Q: How does a binder grip a surface where positively charged arginines and lysines surround a hydrophobic patch? That is the problem posed by this site on a BlaI/MecI/CopY family transcriptional regulator from a Lachnospiraceae bacterium.

The target is: MKGWCGMHLTEAEMSLMELIWKYGDMPAKELVRLADEKLDWRRTTMYTILKKLIEKDMVKNENANISCLMSRAEYESSQKKKAIRKYFGGSLPEFVNTFIREEKLSDEDIAELERVIAAYKDSNKS

The starting nanobody is: QVQLQESGGGSVQAGGSLRLSCVASGSIFSILAVDWYRQAPGKQRELVAGIDDDGDTEYGDFVKGRFTISRDNAKNTVYLQMDSLKPEDTAVYYCAALKDDDKNGFITYWGHGTQVTVSS

Folding the sequences together gives this model.
């Protein structure tokens, strides 16, 4: 089931992914050094977590060189979509309705939402 | 495929010493590290010591200088010298090898374990 769990990272997985997003592609041994320096992790811990990130298609290994398969922006976007699908059946109107009922919106917030909806309707006239 | 065979376990009195051996065979190129773990009944498996392909070592906090990991590349063998043994060191000790498998990422191979028993 490659990749279907890649939208949820544990705290440890996120910590390692933050290093990879921040410092870019690198040899696995350099990631060991960074994880030791920044996270106080043993090598064994780093490789255990890295294996999980590879299984989740967040990163790949090519000749012991680690690179991202998913950017931070892509990951964050997927988490929004996953939340909408899981809790609201994929219904964006349902999500918005729940949010509005849970939050006390100011008149400014409402005006901004109306502006966003109007802009979307204009762009979606194809 | 990597096969690991542990040996050197046994019974010893507290304060004594044992030397464990882990012999690796099979597709042993690309082994990045060899580690020793231990597991006592009812406890989680824990890292004892590790040595990587550059010779860098790491040790579990409980070791406190009592154990030494070393490697003999000519014999494809990793040793764990255990000195000043205590009853709480009683456990099954496992050898584990980390290998870079380019298509499947990093894979850990495990030995069958060797029993160490330390009597008070």
């Amino acid at each position: 089931m490659k990749g279907w769990c890649g939208m949820h990272l544990t705290e440890a997985e996120m910590s390692l992914m933050e290093l990879i997003w921040k410092y870019g592609d690198m040899p696995a041994k350099e990631l060991v050094r960074l994880a030791d320096e920044k996270l106080d992790w043993r090598r064994t811990t780093m490789y255990t977590i890295l294996k999980k990130l590879i299984e989740k298609d967040m990163v790949k290994n090519e000749n012991a060189n680690i690179s991202c398969l998913m950017s931070r922006a892509e990951y964050e976007s997927s988490q929004k979509k996953k939340a909408i699908r899981k809790y609201f059946g994929g219904s964006l109107p349902e999500f918005v309705n729940t949010f509005i009922r849970e939050e006390k919106l100011s008149d400014e917030d409402i005006a901004e939402l109306e502006r966003v909806i109007a802009a979307y309707k204009d762009s979606n006239k194809s | 495929q990597v096969q690991l065979q542990e040996s050197g376990g046994g019974s010893v009195q507290a304060g004594g010493s044992l030397r464990l051996s882990c012999v690796a065979s099979g597709s042993i190129f690309s082994i990045l590290a060899v580690d020793w773990y231990r597991q006592a009944p009812g406890k989680q498996r824990e890292l004892v010591a590790g040595i990587d392909d550059d010779g860098d070592t790491e040790y579990g906090d409980f070791v406190k200088g009592r154990f030494t990991i070393s490697r003999d590349n000519a014999k494809n063998t990793v040793y764990l010298q255990m000195d000043s043994l205590k009853p709480e060191d009683t456990a099954v000790y496992y050898c584990a090898a980390l290998k870079d498998d380019d298509k499947n990422g990093f894979i850990t191979y495990w030995g069958h374990g060797t029993q160490v028993t330390v009597s008070s």

A: It begins with carboxylates for the charges and nonpolar side chains for the patch. Numbering each chain sequentially, binder Asp35 and Glu58 pair with target Arg43, and binder Asp53 and Asp54 with target Lys29, while the binder's Leu32, Leu98 and Phe106 gather around target Tyr47. However plausible they seem, all structures and binding effects here are computed, not measured.

Q: In the binder's CDR3 loop, Lys103 has no lasting target contact and Gly105 grazes target Asn61. Is binding gained or reduced with Lys103Gln + Gly105Asn?

A: Gained, in the prediction, so this becomes the working design, the basis for further replacements. Neither new residue adds a contact, but binder Asn104, between them, now rests against target Asn61 and Glu62 and hydrogen-bonds to Asn61 through its backbone. The pair may help by reshaping the loop.

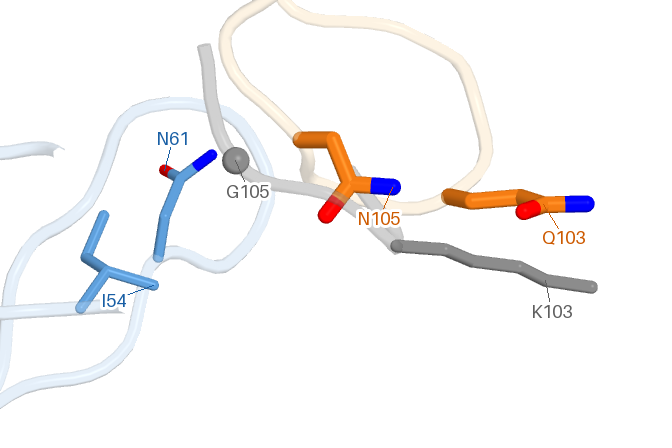
Lys103Gln + Gly105Asn near target Ile54 and Asn61, with old side chains gray, new ones orange and target residues blue. These views use one predicted model apiece and draw its polar contacts as dashes; the text counts only contacts that most of the models share.

Q: That Asn104 also bonds to the backbone of target Asn63, and Ala33 in CDR1 lies against target Arg43. Tell me if Ala33Ile + Asn104His compromises binding.

A: Yes, predicted binding is severely compromised, and no reliable complex emerges. Isoleucine may crowd the arginine, or histidine may disturb the loop; their effects cannot be separated.

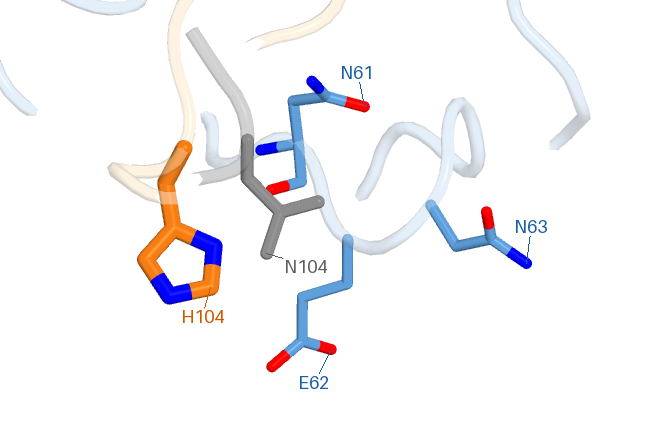
Asn104His beside target Asn61, Glu62 and Asn63.

Q: Asp100 in CDR3 hydrogen-bonds to target Asn61 and the backbone of Ala64, along the stretch that binder Asn104 touches. Is Asp100Glu + Asn104Glu a favourable change?

A: No, it is predicted to be highly unfavourable, leaving the binder without a convincing position. Longer side chains could misplace the hydrogen bonds, and the added charge might repel target Glu62.

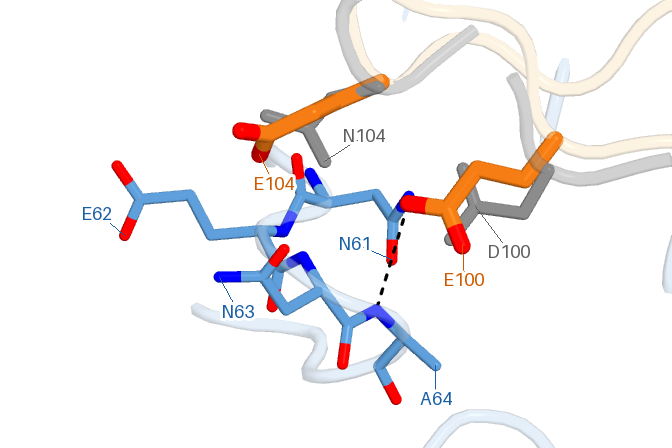
Asp100Glu + Asn104Glu with target residues Asn61 through Ala64.

Q: Binder Leu32 leans on target Tyr47, and Gly50 in CDR2 skims target Arg43. Phe106 in CDR3 nestles among target Tyr47, Leu50, Lys51, Ile54, Asn61 and Ile66. Is binding diminished in the Leu32Gly + Gly50Lys + Phe106Glu variant?

A: Yes, greatly diminished in the model, with no dependable arrangement. Burying a carboxylate in a hydrophobic pocket is probably costly, though losing the leucine or putting lysine beside arginine could also hurt.

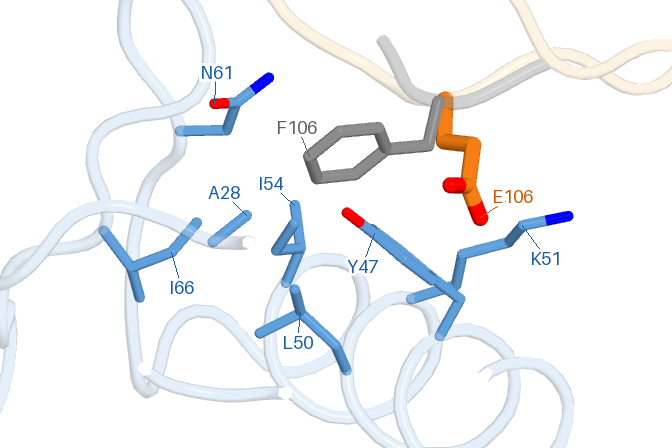
Phe106Glu overlaid on the working design's pose, among target Tyr47, Leu50, Ile54 and Ile66.

Q: Suppose Phe106 stays, and only those neighbours of target Tyr47 and Arg43 change. Is binding gained or reduced with Leu32Gly + Gly50Tyr?

A: Predicted binding is sharply reduced, again without a trustworthy complex. Keeping the phenylalanine is therefore not enough. Glycine may loosen CDR1, or tyrosine may not fit where there was no side chain.

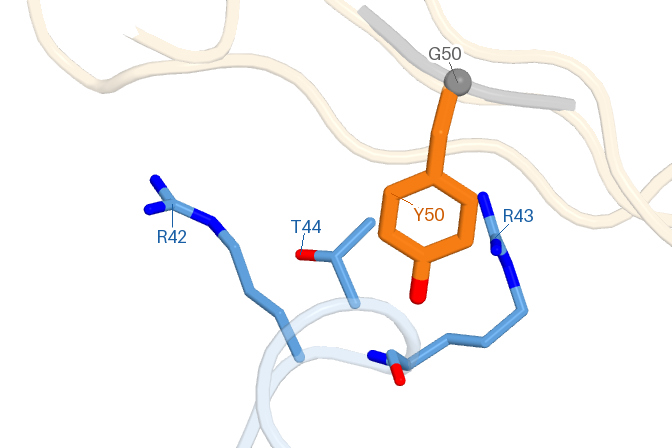
Gly50Tyr overlaid on the working design's pose, near target Arg42, Arg43 and Thr44.

Q: Ile51 in CDR2 only brushes target Arg43, whereas binder Phe106 fills the pocket. Tell me if Ile51Thr + Phe106Val compromises binding.

A: Yes, badly, according to the prediction, which cannot place the binder with confidence. Valine is hydrophobic but probably too short to reach the pocket walls. The threonine may share the blame.

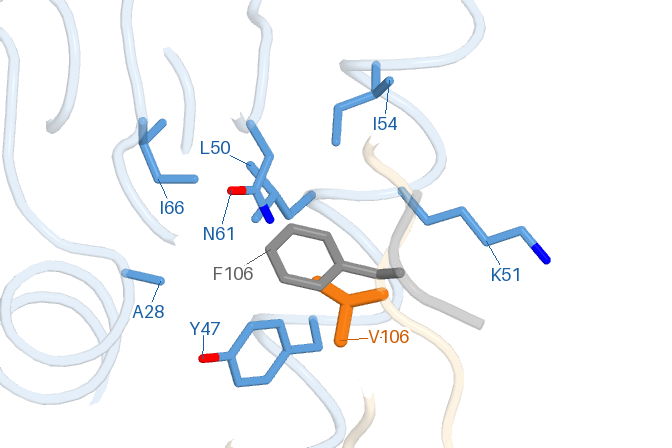
Phe106Val among target Tyr47, Leu50, Ile54 and Ile66.

Q: Gly50 and Asp52 in CDR2 each make glancing contact with target Arg43. Could you say whether Gly50Leu + Asp52Leu is favourable?

A: It is computed to be very unfavourable, and no clear binding mode remains. Two leucines add greasy bulk and remove a negative charge near the arginine, which plausibly disrupts its salt bridges.

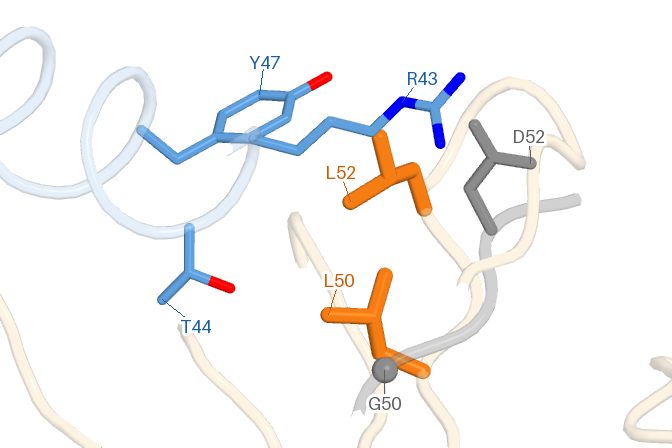
Gly50Leu + Asp52Leu near target Arg43, Thr44 and Tyr47.

Q: Back in CDR3, Asp100 bonds to target Asn61 and Ala64, and Thr108 hydrogen-bonds to target Lys51. Is binding diminished in the Asp100Ser + Thr108Asp variant?

A: No, predicted binding is enhanced, and this becomes the working design. Ser100 keeps the bond to Asn61, and Asp108 forms a salt bridge with Lys51, although binder Glu58 loses its bridge to target Arg43. The new charge pair is a likely contributor, but the serine may matter too.

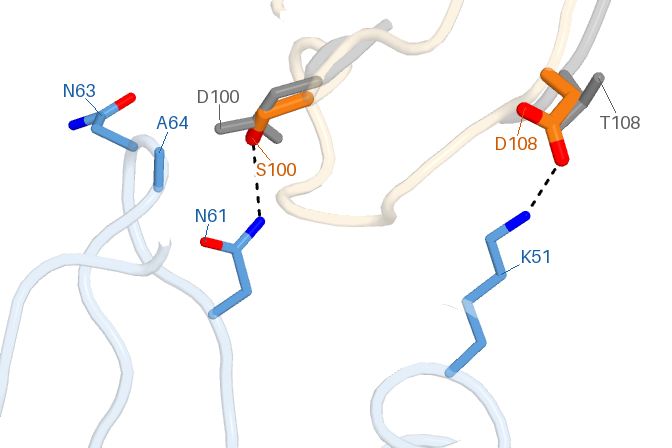
Asp100Ser + Thr108Asp with target Lys51, Asn61, Asn63 and Ala64.

Q: The backbone of Tyr59 in CDR2 bonds to target Arg42. In CDR3, Asp102 has no persistent partner, while Asn104 engages target Asn61 through Asn63. Is binding gained or reduced with Tyr59Phe + Asp102Asn + Asn104Leu?

A: Gained, as modelled, and all three enter the working design. Phe59 retains the backbone bond, which needs no hydroxyl. Leu104 only grazes the target, but the backbone of Asn102 now bonds to target Asn61 and Asn63. Binder Asn105 settles against target Lys51 and bonds to its backbone, and binder Glu58 recovers its salt bridge. The loop seems to find a better seat, though no single replacement can be credited.

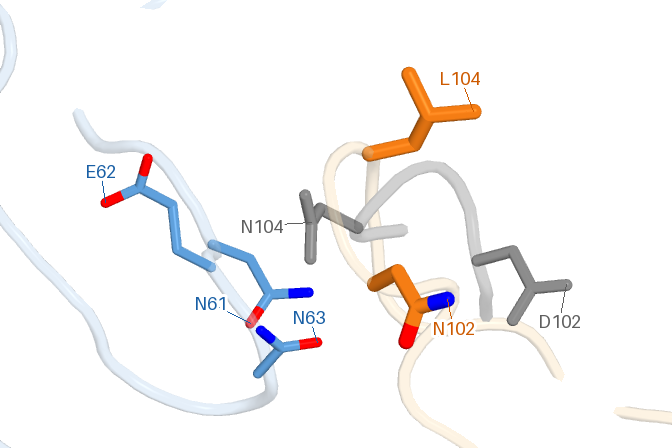
Asp102Asn + Asn104Leu beside target Asn61, Glu62 and Asn63.

Q: Binder Leu104 now lightly touches target Ile54 and Asn61, and binder Asn105 contacts both of those and Lys51. Tell me if Leu104Arg + Asn105Gly compromises binding.

A: No, expected binding is about the same, and the working design stays as it is. Arg104 skims Ile54, while Gly105 keeps only the backbone bond to Asn61. Rearranged hydrogen bonds from binder Asp101 and Asn102 to target Asn61 and Asn63 may offset the losses.

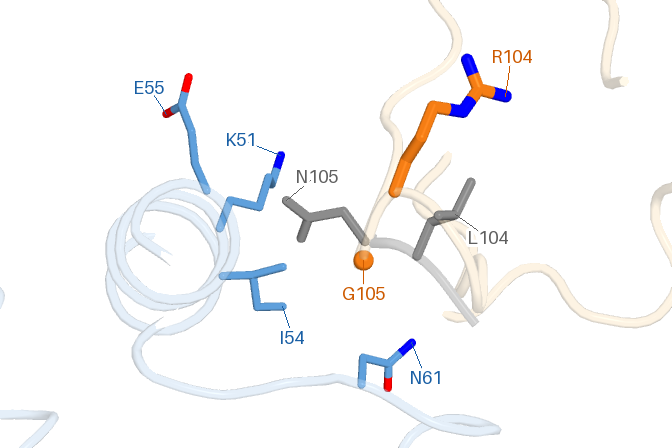
Leu104Arg + Asn105Gly near target Lys51, Ile54, Glu55 and Asn61.

Q: Leu98 in CDR3 presses against target Tyr47, which binder Leu32 now only just reaches. Is Leu32Ser + Leu98Ile a favourable change?

A: No, it is strongly unfavourable in the prediction, with no credible docking. Isoleucine branches nearer the backbone than leucine and may fit the ring poorly, or serine may deprive CDR1 of nonpolar support.

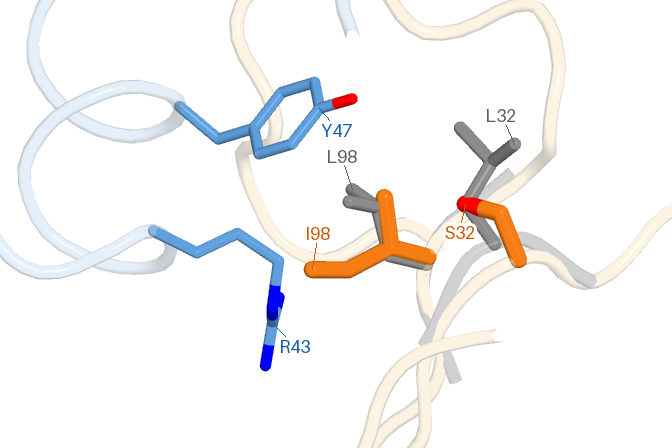
Leu32Ser + Leu98Ile overlaid on the working design's pose, with target Arg43 and Tyr47.

Q: Binder Asn102 makes backbone bonds to target Asn61 and Asn63, and binder Asp108 pairs with target Lys51. Is binding diminished in the Asn102Pro + Asp108Thr variant?

A: Yes, modelled binding is diminished. Pro102 keeps the bond to Asn63 but loses the one to Asn61, perhaps because proline has no backbone NH. Thr108 offers Lys51 a hydrogen bond in place of the salt bridge. Either loss could explain the decline.

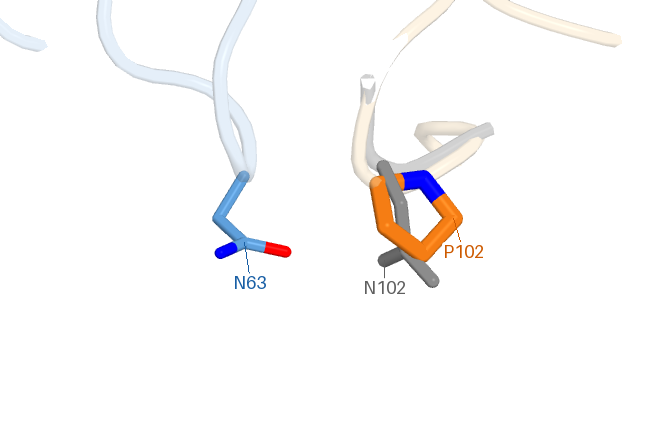
Asn102Pro beside target Asn63.

Q: Binder Ile51 has only marginal contact with target Arg43, as does binder Leu104 with target Ile54 and Asn61. Is binding gained or reduced with Ile51Tyr + Leu104Ile?

A: Reduced, the prediction says. Both new residues keep those faint contacts, but binder Ala33 no longer rests on Arg43. The larger tyrosine might shift neighbouring loops, although the contacts explain little here.

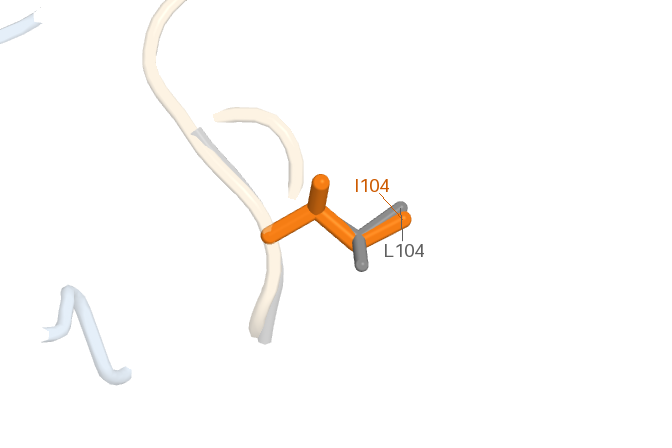
Leu104Ile, with no target residue near enough to be drawn.

Q: Binder Phe106 sits in its pocket, which now includes target Ala28 and Ala64. Binder Leu32 brushes target Tyr47, and binder Asp108 holds target Lys51. Tell me if Leu32Pro + Phe106Met + Asp108Tyr compromises binding.

A: Yes, computed binding suffers heavily, and the binder's placement is uncertain. Proline may distort CDR1, methionine lacks the flat ring, and tyrosine cannot supply the salt bridge. Any of these could contribute.

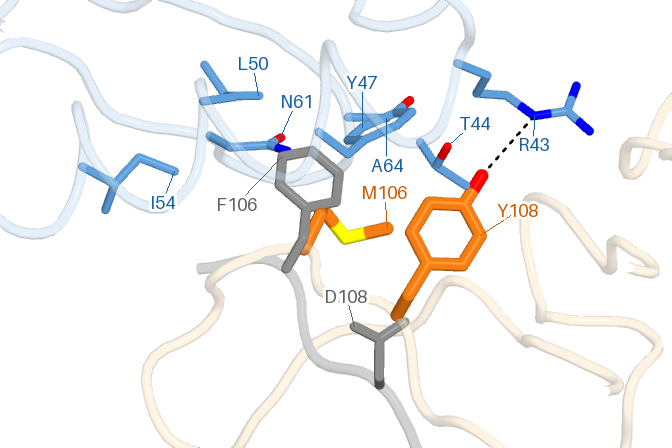
Phe106Met + Asp108Tyr with target Tyr47, Leu50, Ile54 and Asn61.

Q: Binder Leu98 and Phe106 both lie against target Tyr47. Could you say whether Leu98Phe + Phe106Pro is favourable?

A: It is predicted to be deeply unfavourable. The binder moves elsewhere, with Phe98 against target Trp4 and Arg85, and Pro106 against target Ile84 and Gly90. Presumably the altered loop no longer fits the original patch, and the new contacts do not compensate.

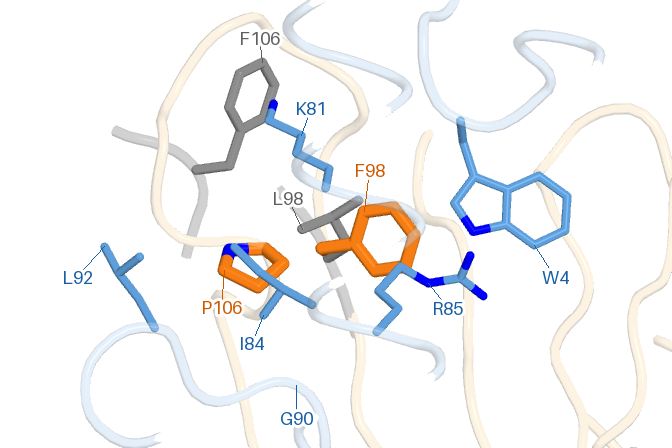
Leu98Phe + Phe106Pro, with the working design overlaid on the variant's pose, near target Trp4, Ile84, Arg85 and Gly90.

Q: Asp53 in CDR2 pairs with target Lys29. In CDR3, Leu98 meets target Tyr47, and Asn105 touches target Lys51, Ile54 and Asn61. Is binding diminished in the Asp53Ser + Leu98Asn + Asn105Ser variant?

A: Yes, predicted binding is far weaker, with no well-defined complex. Removing a charge, making a hydrophobic contact polar and shortening a loop side chain probably weaken several points at once.

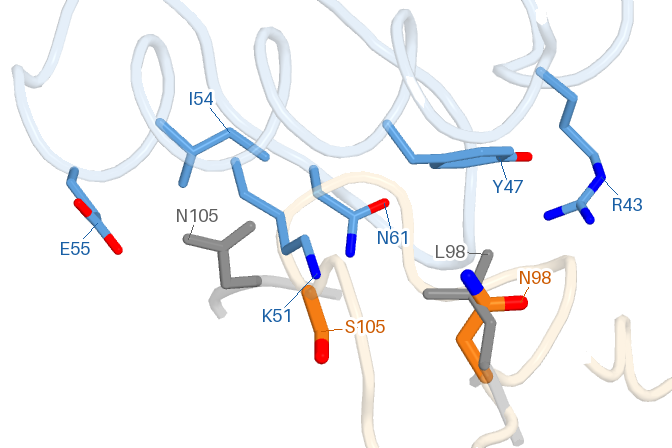
Leu98Asn + Asn105Ser overlaid on the working design's pose, near target Tyr47, Lys51, Ile54 and Asn61.

Q: Which design comes out best overall?

A: The working design carrying Tyr59Phe + Asp100Ser + Asp102Asn + Lys103Gln + Asn104Leu + Gly105Asn + Thr108Asp. It is predicted to bind far better than the starting nanobody, with moderate confidence in the interface.

Its sequence is: QVQLQESGGGSVQAGGSLRLSCVASGSIFSILAVDWYRQAPGKQRELVAGIDDDGDTEFGDFVKGRFTISRDNAKNTVYLQMDSLKPEDTAVYYCAALKSDNQLNFIDYWGHGTQVTVSS

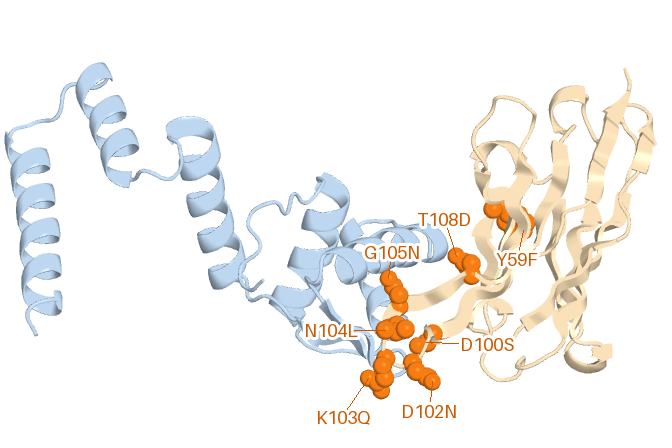
The whole final complex, with the target pale blue, the binder pale orange and side chains that differ from the start as orange spheres.

Q: What does this target want from a binder?

A: The predictions favour a hydrophobic centre, with the ring of binder Phe106 among target Tyr47, Leu50, Ile54 and Ile66, and binder Leu98 against the same tyrosine. Around it they favour binder carboxylates: Asp35 and Glu58 for target Arg43, Asp53 and Asp54 for target Lys29, and Asp108 for target Lys51. They also favour a CDR3 that hydrogen-bonds along target Asn61 to Ala64, here through the compact polar residues Ser100, Asn102 and Asn105, often using their backbones.

They disfavour variants that replace binder Phe106, Leu98 or Leu32, or that add bulk at binder Ala33, Gly50 or Ile51 near target Arg43. Those replacements all come with others, so each warning is an inference, but even a residue with little direct contact may be supporting a loop or leaving necessary room.